Q: A phenylalanine sits on a helix at this site on the CoA-binding domain-containing protein from Malassezia, with a lysine and several loops nearby.

The target is: MVSPAEQHAMHQFFRARQYAVVGASADRNKFGNKVLRWYIDRHLNVTPVHPSQSSIEGHMATKTLGDVMDQAPNPYEALTGVSIITPPSVSLKLLQDAISDKRISGFWLQPGAADALVVKWISEQPTDLQKKMIYSGPCILVEGDNLARMTGRL

The starting minibinder, of 66 residues, is: NYKKLTDAERIRYLRILYEIMQQSKSPEIIALAAEIQSHAMFMDDDSQEDYKKFYELYAELQRMLS

Modelled complex:
Amino acid sequence: MVSPAEQHAMHQFFRARQYAVVGASADRNKFGNKVLRWYIDRHLNVTPVHPSQSSIEGHMATKTLGDVMDQAPNPYEALTGVSIITPPSVSLKLLQDAISDKRISGFWLQPGAADALVVKWISEQPTDLQKKMIYSGPCILVEGDNLARMTGRL
Amino acid sequence: NYKKLTDAERIRYLRILYEIMQQSKSPEIIALAAEIQSHAMFMDDDSQEDYKKFYELYAELQRMLS
Repeated sequence: MVSPAEQHAMHQFFRARQYAVVGASADRNKFGNKVLRWYIDRHLNVTPVHPSQSSIEGHMATKTLGDVMDQAPNPYEALTGVSIITPPSVSLKLLQDAISDKRISGFWLQPGAADALVVKWISEQPTDLQKKMIYSGPCILVEGDNLARMTGRL
Repeated sequence: NYKKLTDAERIRYLRILYEIMQQSKSPEIIALAAEIQSHAMFMDDDSQEDYKKFYELYAELQRMLS
């Protein structure tokens, strides 16, 4: 059962004006690539985040999530939604580092990106921060079109 | 040879595993479902070894649920 905070996060995710894919991959057989292509095919403003590749699917990559917002022209007004396709321990570190960044309006952890430790950590955060987190199993490839249409982003 | 999953089929398994984790009270079942979900998320579509592991873990989960 999805909590009220996570329901809020799902309904608000596509109010963001740009997106980042952490765990992006050049390998089209991997979900990190499929999620990136989901954004690209819908003409959403998306940046792949990858530690060593400079470009993925014709989009310039940044080395860190912070670089995505640092390079944006109006990052405190045009907020960022972040898709996370990383192993759970990497996801947890990322969230701990990024949760206080006011330029990020939502985090979408794909299925498999959150384990019991990640979920516990999220549950310990203030409610206003929990309202930014999608983590209980929703997949953007399944839920994304409907949620994006509901906000008018599609 | 292990059957390769389409994107839709892989996503359906991810959703099934999500539902199992939400409904179960068994920490062991929840942990195995989470392991399968992570493996399915990160496995190589072209790797017979990855598919073998996926199907073996999923069969183990089904035995625990029966």

How do they meet?

A: That phenylalanine, target Phe31, lies against binder Arg10 and Leu14 on the first helix and Met41 on the second. Target Lys34 forms salt bridges with binder Asp7 and Asp45. All structures and changes in binding described here are predictions, not measurements.

Q: With this binder as the template, what does asparagine in place of Asp46 do?

A: Predicted binding is about the same, so the template stays. This loop residue loses its hydrogen bond to target Asn29, which suggests that the bond contributes little.

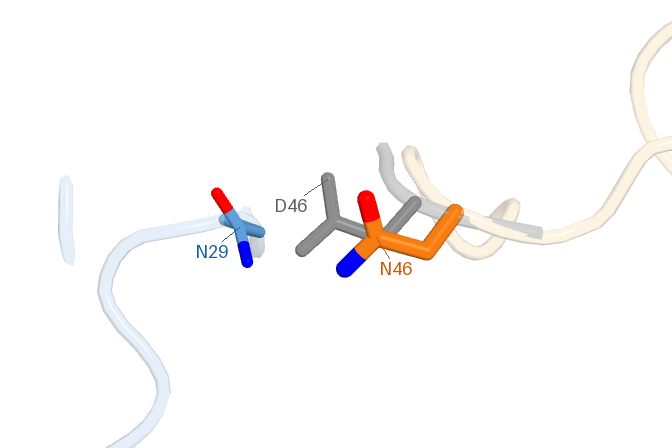
Asparagine in place of Asp46 near target Asn29, with the old side chain gray, the new one orange and the target blue. These views use one predicted model apiece and draw its polar contacts as dashes; the discussion ignores those that don't recur across predictions.

Q: What about phenylalanine in place of Ile11, tyrosine in place of Met41 and serine in place of Asp45?

A: The modelled interaction gets much weaker. In the template, Ile11 meets target Leu141 and Val142, Met41 nestles among target Phe31, Ile85, Gln110 and Pro111, and Asp45 pairs with target Lys34. The rings may be too bulky, but the variant cannot be placed reliably, and no single replacement can be blamed.

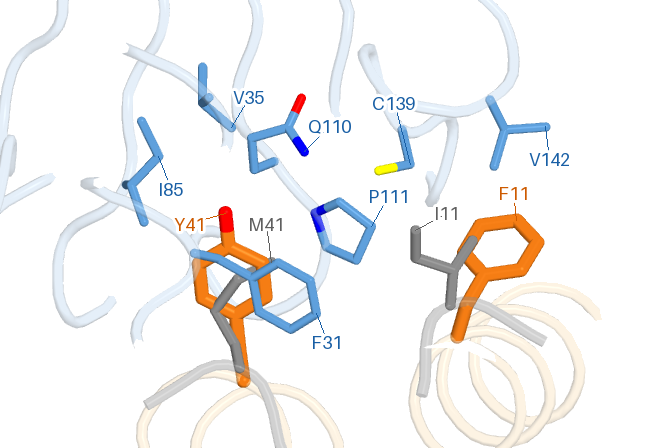
Tyrosine in place of Met41 and phenylalanine in place of Ile11, with target Phe31, Ile85, Pro111 and Val142.

Q: And isoleucine in place of Ala40?

A: This is predicted to strengthen binding greatly, and the variant becomes the template. From the second helix, alanine hardly reaches target Phe31, whereas isoleucine rests against it. Covering more of that hydrophobic ring probably helps, though contacts also shift elsewhere: binder Ser38 gains a hydrogen bond to the backbone of target Gly112, and binder Asp45 loses its salt bridge.

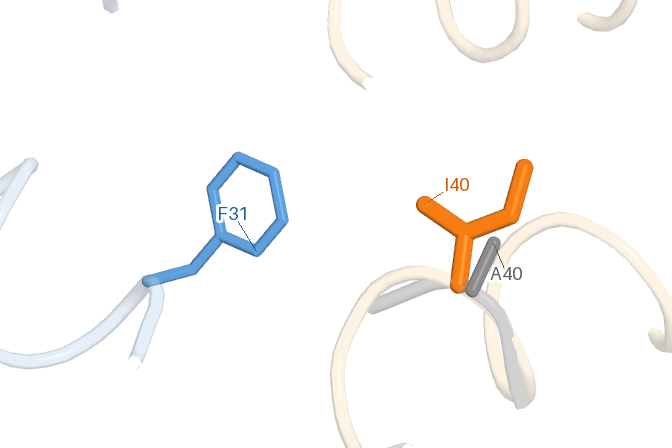
Isoleucine in place of Ala40, beside target Phe31.

Q: How does phenylalanine in place of Gln22 fare?

A: Predicted binding is much weaker. On the first helix, Gln22 hydrogen-bonds to the backbone of target Met1 and Val2. Phenylalanine still touches Met1 but makes none of those bonds, a likely reason for the loss.

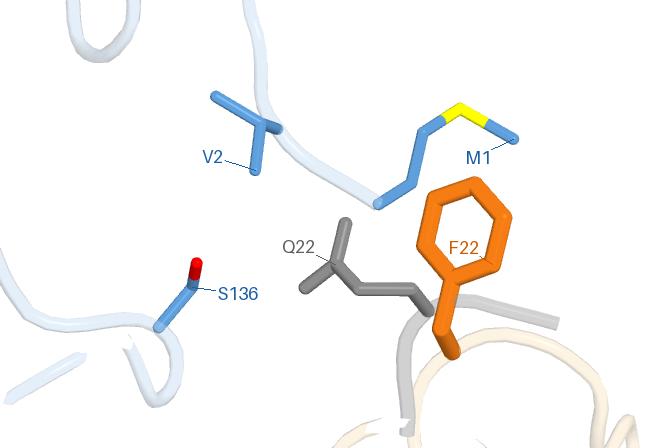
Phenylalanine in place of Gln22, with target Met1, Val2 and Ser136.

Q: What comes of phenylalanine in place of Arg10?

A: The modelled interaction gets stronger, making this the template. Phenylalanine keeps the contact with target Phe31 while giving up arginine's hydrogen bond to the backbone of target Asn29. Elsewhere, binder Gln37 gains a bond to the backbone of target Gly137, while binder Gln22 and Ser38 lose contacts. The benefit may lie in this resettling as much as in the ring.

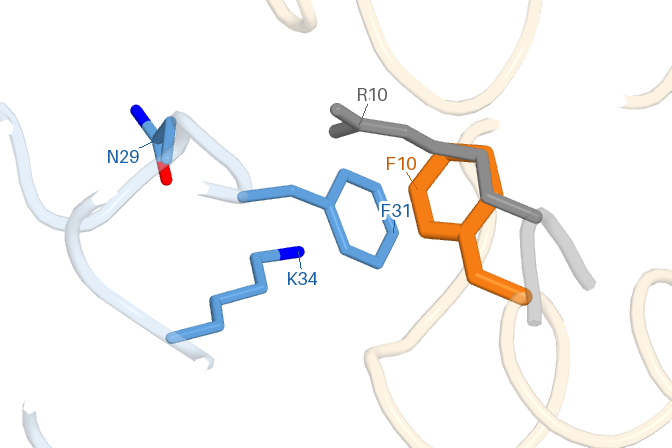
Phenylalanine in place of Arg10, with target Asn29, Phe31 and Lys34.

Q: And arginine in place of Met41?

A: It is predicted to weaken binding greatly. Methionine lies among target Phe31, Ile85 and Pro111, nonpolar surroundings where burying a charge should be costly. That remains an inference, since no dependable arrangement emerges for the variant.

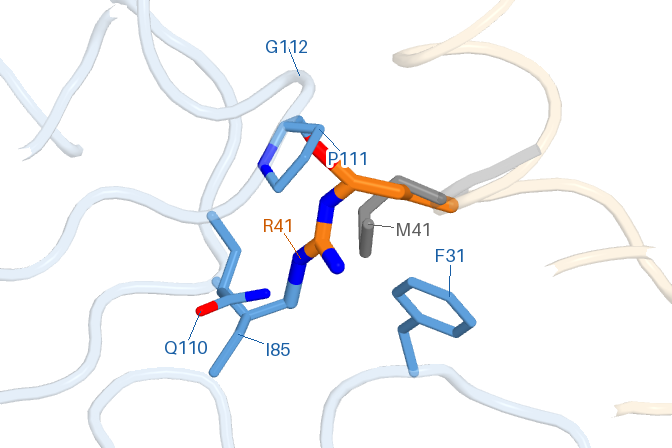
Arginine in place of Met41, with target Phe31, Ile85 and Pro111.

Q: Suppose the binder has arginine in place of Ser38, alanine in place of Ile40 and histidine in place of Met43?

A: The modelled interaction gets weaker. Arg38 reaches target Gly112, and His43, in a loop, stays peripheral, as methionine does. Ala40 largely loses touch with target Phe31, a plausible cause given the earlier result at that position, though this variant does not isolate it.

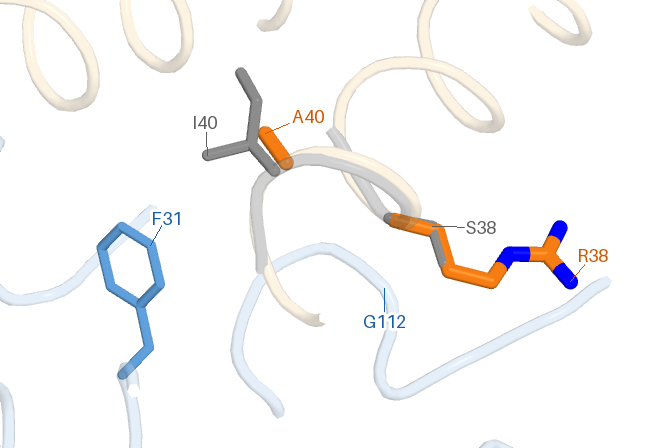
Arginine in place of Ser38 and alanine in place of Ile40, with target Phe31 and Gly112.

Q: What does glutamine in place of Asp7 do?

A: Binding is predicted to be much weaker. Aspartate on the first helix forms a salt bridge with target Lys34, while neutral glutamine only grazes that lysine and target Leu141. The charge pair appears important.

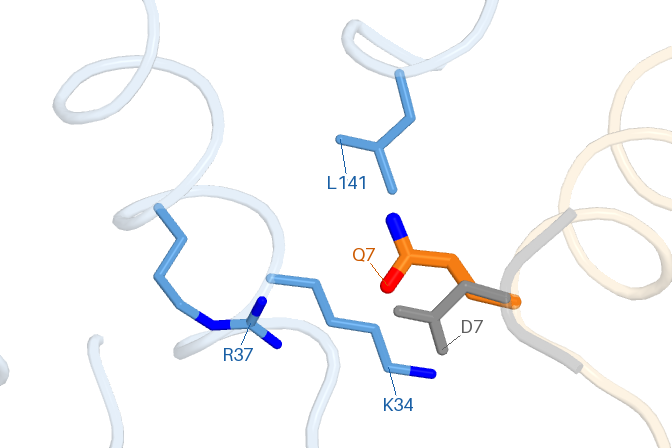
Glutamine in place of Asp7, with target Lys34, Arg37 and Leu141.

Q: How about phenylalanine in place of Leu14, isoleucine in place of Gln22 and threonine in place of Ile40?

A: The modelled interaction holds about level, and the template stays. Phe14 keeps target Phe31 and adds target Pro111 and Cys139, while Thr40 mostly lets go of Phe31, so gain and loss may cancel. Binder position 22 is marginal here with either side chain.

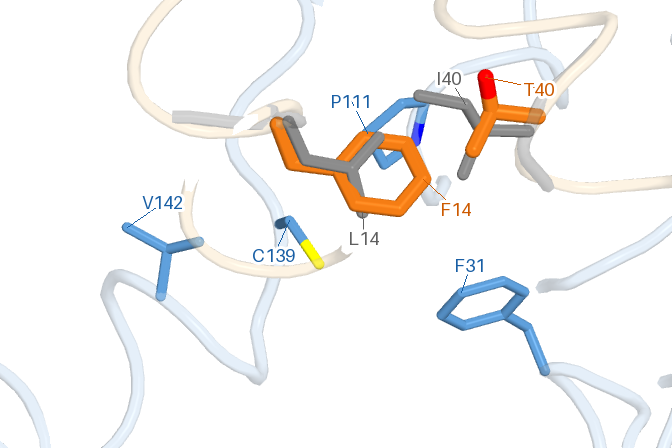
Phenylalanine in place of Leu14 and threonine in place of Ile40, with target Phe31, Pro111 and Cys139.

Q: And tryptophan in place of Phe10, serine in place of Tyr18 and tyrosine in place of Gln37?

A: Together they are predicted to weaken binding greatly. Trp10 still meets target Phe31, but little Ser18 cannot match tyrosine's reach from the first helix to target Gly137 and Pro138. Tyr37 touches target Pro111 and Cys139 but lacks glutamine's bond to Gly137, and binder Ile11 and Met41 lose packing too. A looser hold on that target loop may be part of the cost.

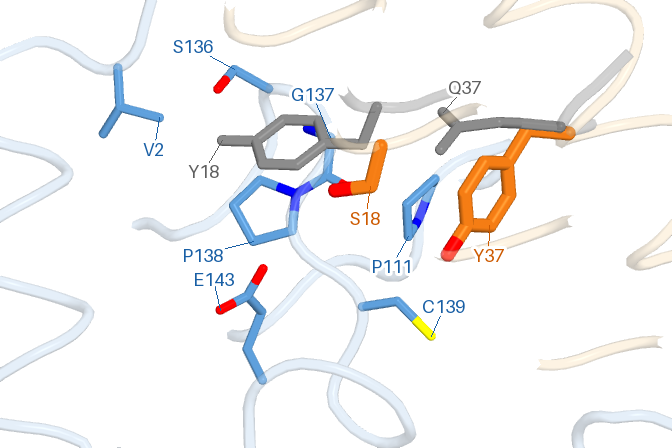
Serine in place of Tyr18 and tyrosine in place of Gln37, with target Pro111, Gly137, Pro138 and Cys139.

Q: What happens with valine in place of Asp45?

A: Predicted binding hardly moves, and the template is unchanged. Either loop residue leans on target Asn29. Aspartate already lacks its salt bridge in this template, which may be why its charge is dispensable.

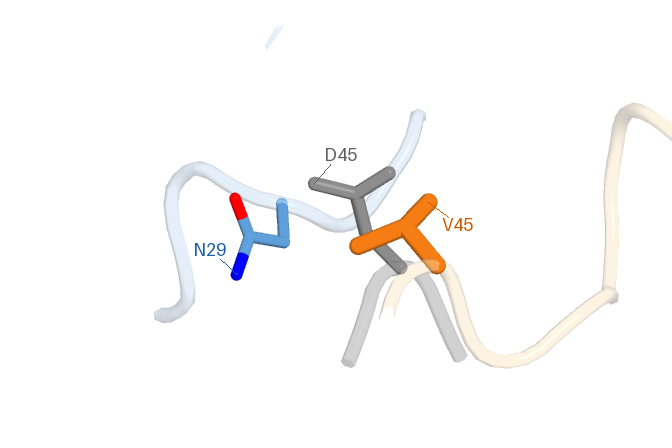
Valine in place of Asp45, beside target Asn29.

Q: And glutamate in place of Phe10?

A: The modelled interaction is much the same, so Phe10 stays. Glutamate also lies against target Phe31 and adds a salt bridge with target Lys34, perhaps making up for the lost ring.

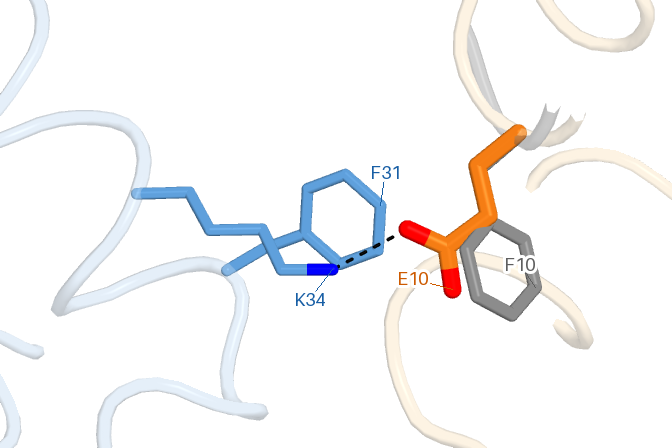
Glutamate in place of Phe10, with target Phe31 and Lys34.

Q: What about arginine in place of Phe10, alanine in place of Ser38 and valine in place of Asp45?

A: This combination is predicted to strengthen binding and becomes the template. Arg10 keeps target Phe31 but sits near the similarly charged target Lys34. Ala38, like serine, only brushes target Gly112, and Val45 keeps target Asn29. Binder Ile11 now reaches target Phe31. These contacts do not readily explain the gain, especially as it reverses an earlier helpful replacement.

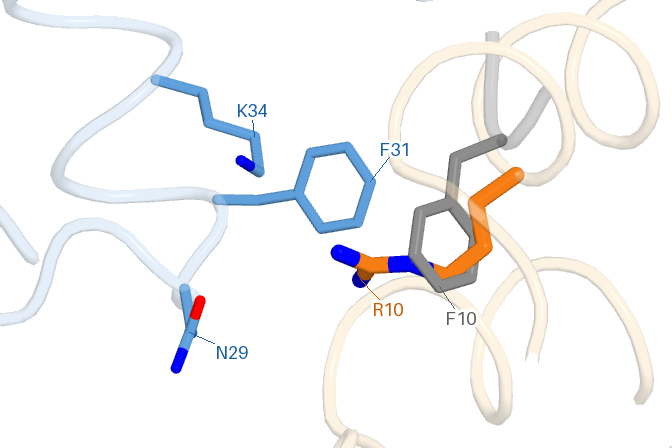
Arginine in place of Phe10, with target Asn29, Phe31 and Lys34.

Q: How do histidine in place of Asp7, phenylalanine in place of Tyr18 and arginine in place of Met41 fare?

A: The modelled interaction gets far weaker, and the binder's position becomes uncertain. The variant removes the acidic partner of target Lys34 and puts a charge where methionine meets target Phe31 and Pro111. Both echo earlier losses, while the effect of removing the hydroxyl of Tyr18 cannot be separated out.

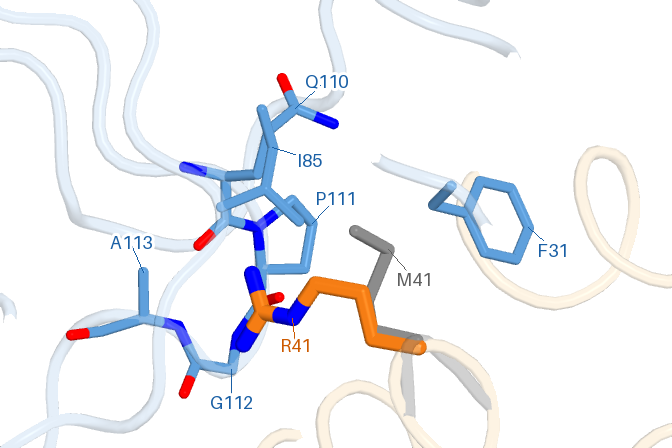
Arginine in place of Met41, overlaid on the template's pose, with target Phe31, Ile85, Gln110 and Pro111.

Q: And leucine in place of Met21, leucine in place of Gln22 and asparagine in place of Gln37?

A: Predicted binding is about equal, so the template stays. The binder shifts: Leu22 settles against target Asp115, Ala116 and Val119, Leu21 remains marginal, and Asn37 bonds to the target backbone at Gly112 instead of Gly137. Binder Leu14 leaves target Phe31. One set of contacts seems to substitute for another.

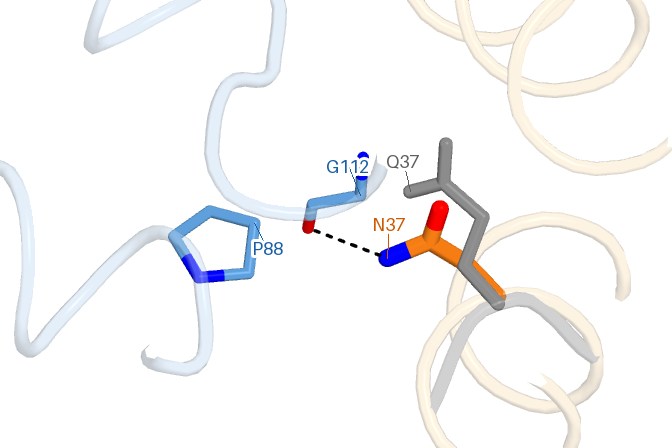
Asparagine in place of Gln37, with the template overlaid on the new pose, near target Pro88 and Gly112.

Q: What follows from glutamine in place of Asp7, glutamine in place of Tyr18 and phenylalanine in place of Ala38?

A: A large weakening is predicted. Gln7 hydrogen-bonds to target Lys34 but offers no opposite charge. Gln18 keeps target Gly137 while losing target Ser136 and Pro138, and binder Gln37 loses its bond to the target backbone. The new contact between Phe38 and target Pro87 apparently cannot compensate.

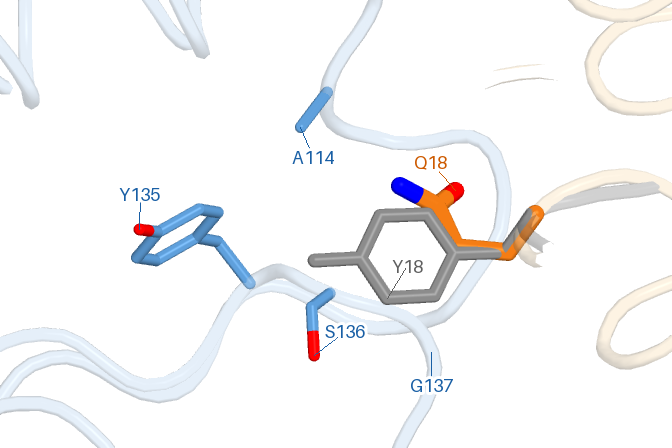
Glutamine in place of Tyr18, with the template overlaid on the new pose, near target Tyr135, Ser136 and Gly137.

Q: And alanine in place of Arg10?

A: The modelled interaction scarcely changes, and the template stays. Alanine gives up most of the contact with target Phe31 but also removes a positive charge beside target Lys34, effects that may offset each other.

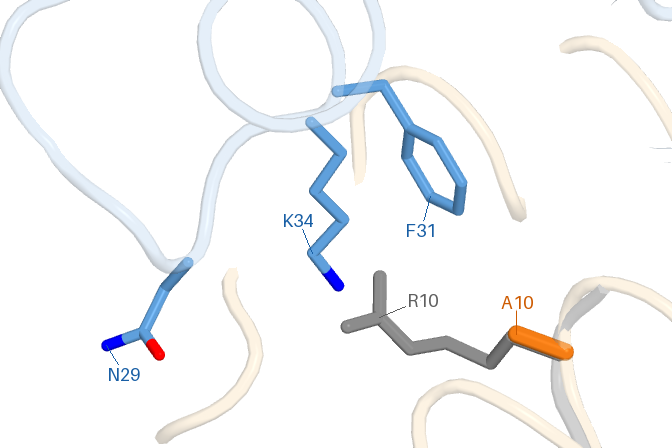
Alanine in place of Arg10, with target Asn29, Phe31 and Lys34.

Q: What about arginine in place of Met21, tryptophan in place of Gln22 and tyrosine in place of Phe42?

A: Binding is predicted to stay about level, so none is kept. From previously marginal positions, Arg21 bonds to the backbone of target Ser136 and Trp22 lies along target Met1 to Pro4. Tyr42, on the second helix, keeps target Gly112 and trades packing against target Thr86 for a bond to its backbone. The added contacts bring no evident benefit.

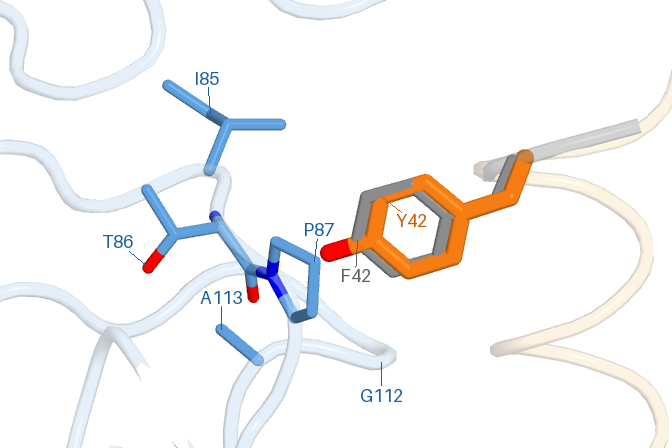
Tyrosine in place of Phe42, with target Ile85, Thr86, Pro87 and Gly112.

Q: Which design is best overall?

A: The one with alanine in place of Ser38, isoleucine in place of Ala40 and valine in place of Asp45, with position 10 back to arginine. Its modelled interaction is much stronger than that of the starting binder.

Its sequence is: NYKKLTDAERIRYLRILYEIMQQSKSPEIIALAAEIQAHIMFMDVDSQEDYKKFYELYAELQRMLS

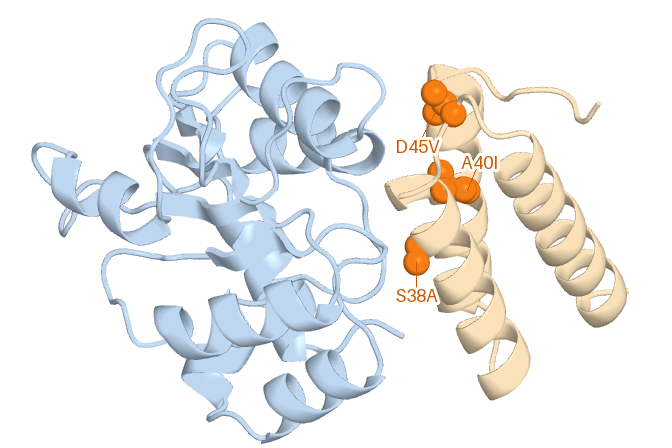
The final complex, with the target pale blue, the binder pale orange and side chains that differ from the start as orange spheres.

Q: So what does this target want from a binder?

A: The predictions favor hydrophobic cover for target Phe31, supplied by binder Ile11, Leu14, Ile40 and Met41, with isoleucine at 40 giving the clearest single gain. They also favor aspartate at binder position 7, paired with target Lys34. Along the target loop around Gly137, they appear to favor a ring at binder position 18 and a hydrogen-bonding amide at 37, though that evidence comes from combined replacements.

Binder positions 10, 45 and 46 are more tolerant. The things to avoid are arginine at 41, a neutral residue at 7, alanine at 40 and probably a small or flexible polar residue at 18. Binder Gln22 seems worth keeping wherever it bonds to the target backbone, and extra contacts alone do not ensure stronger predicted binding.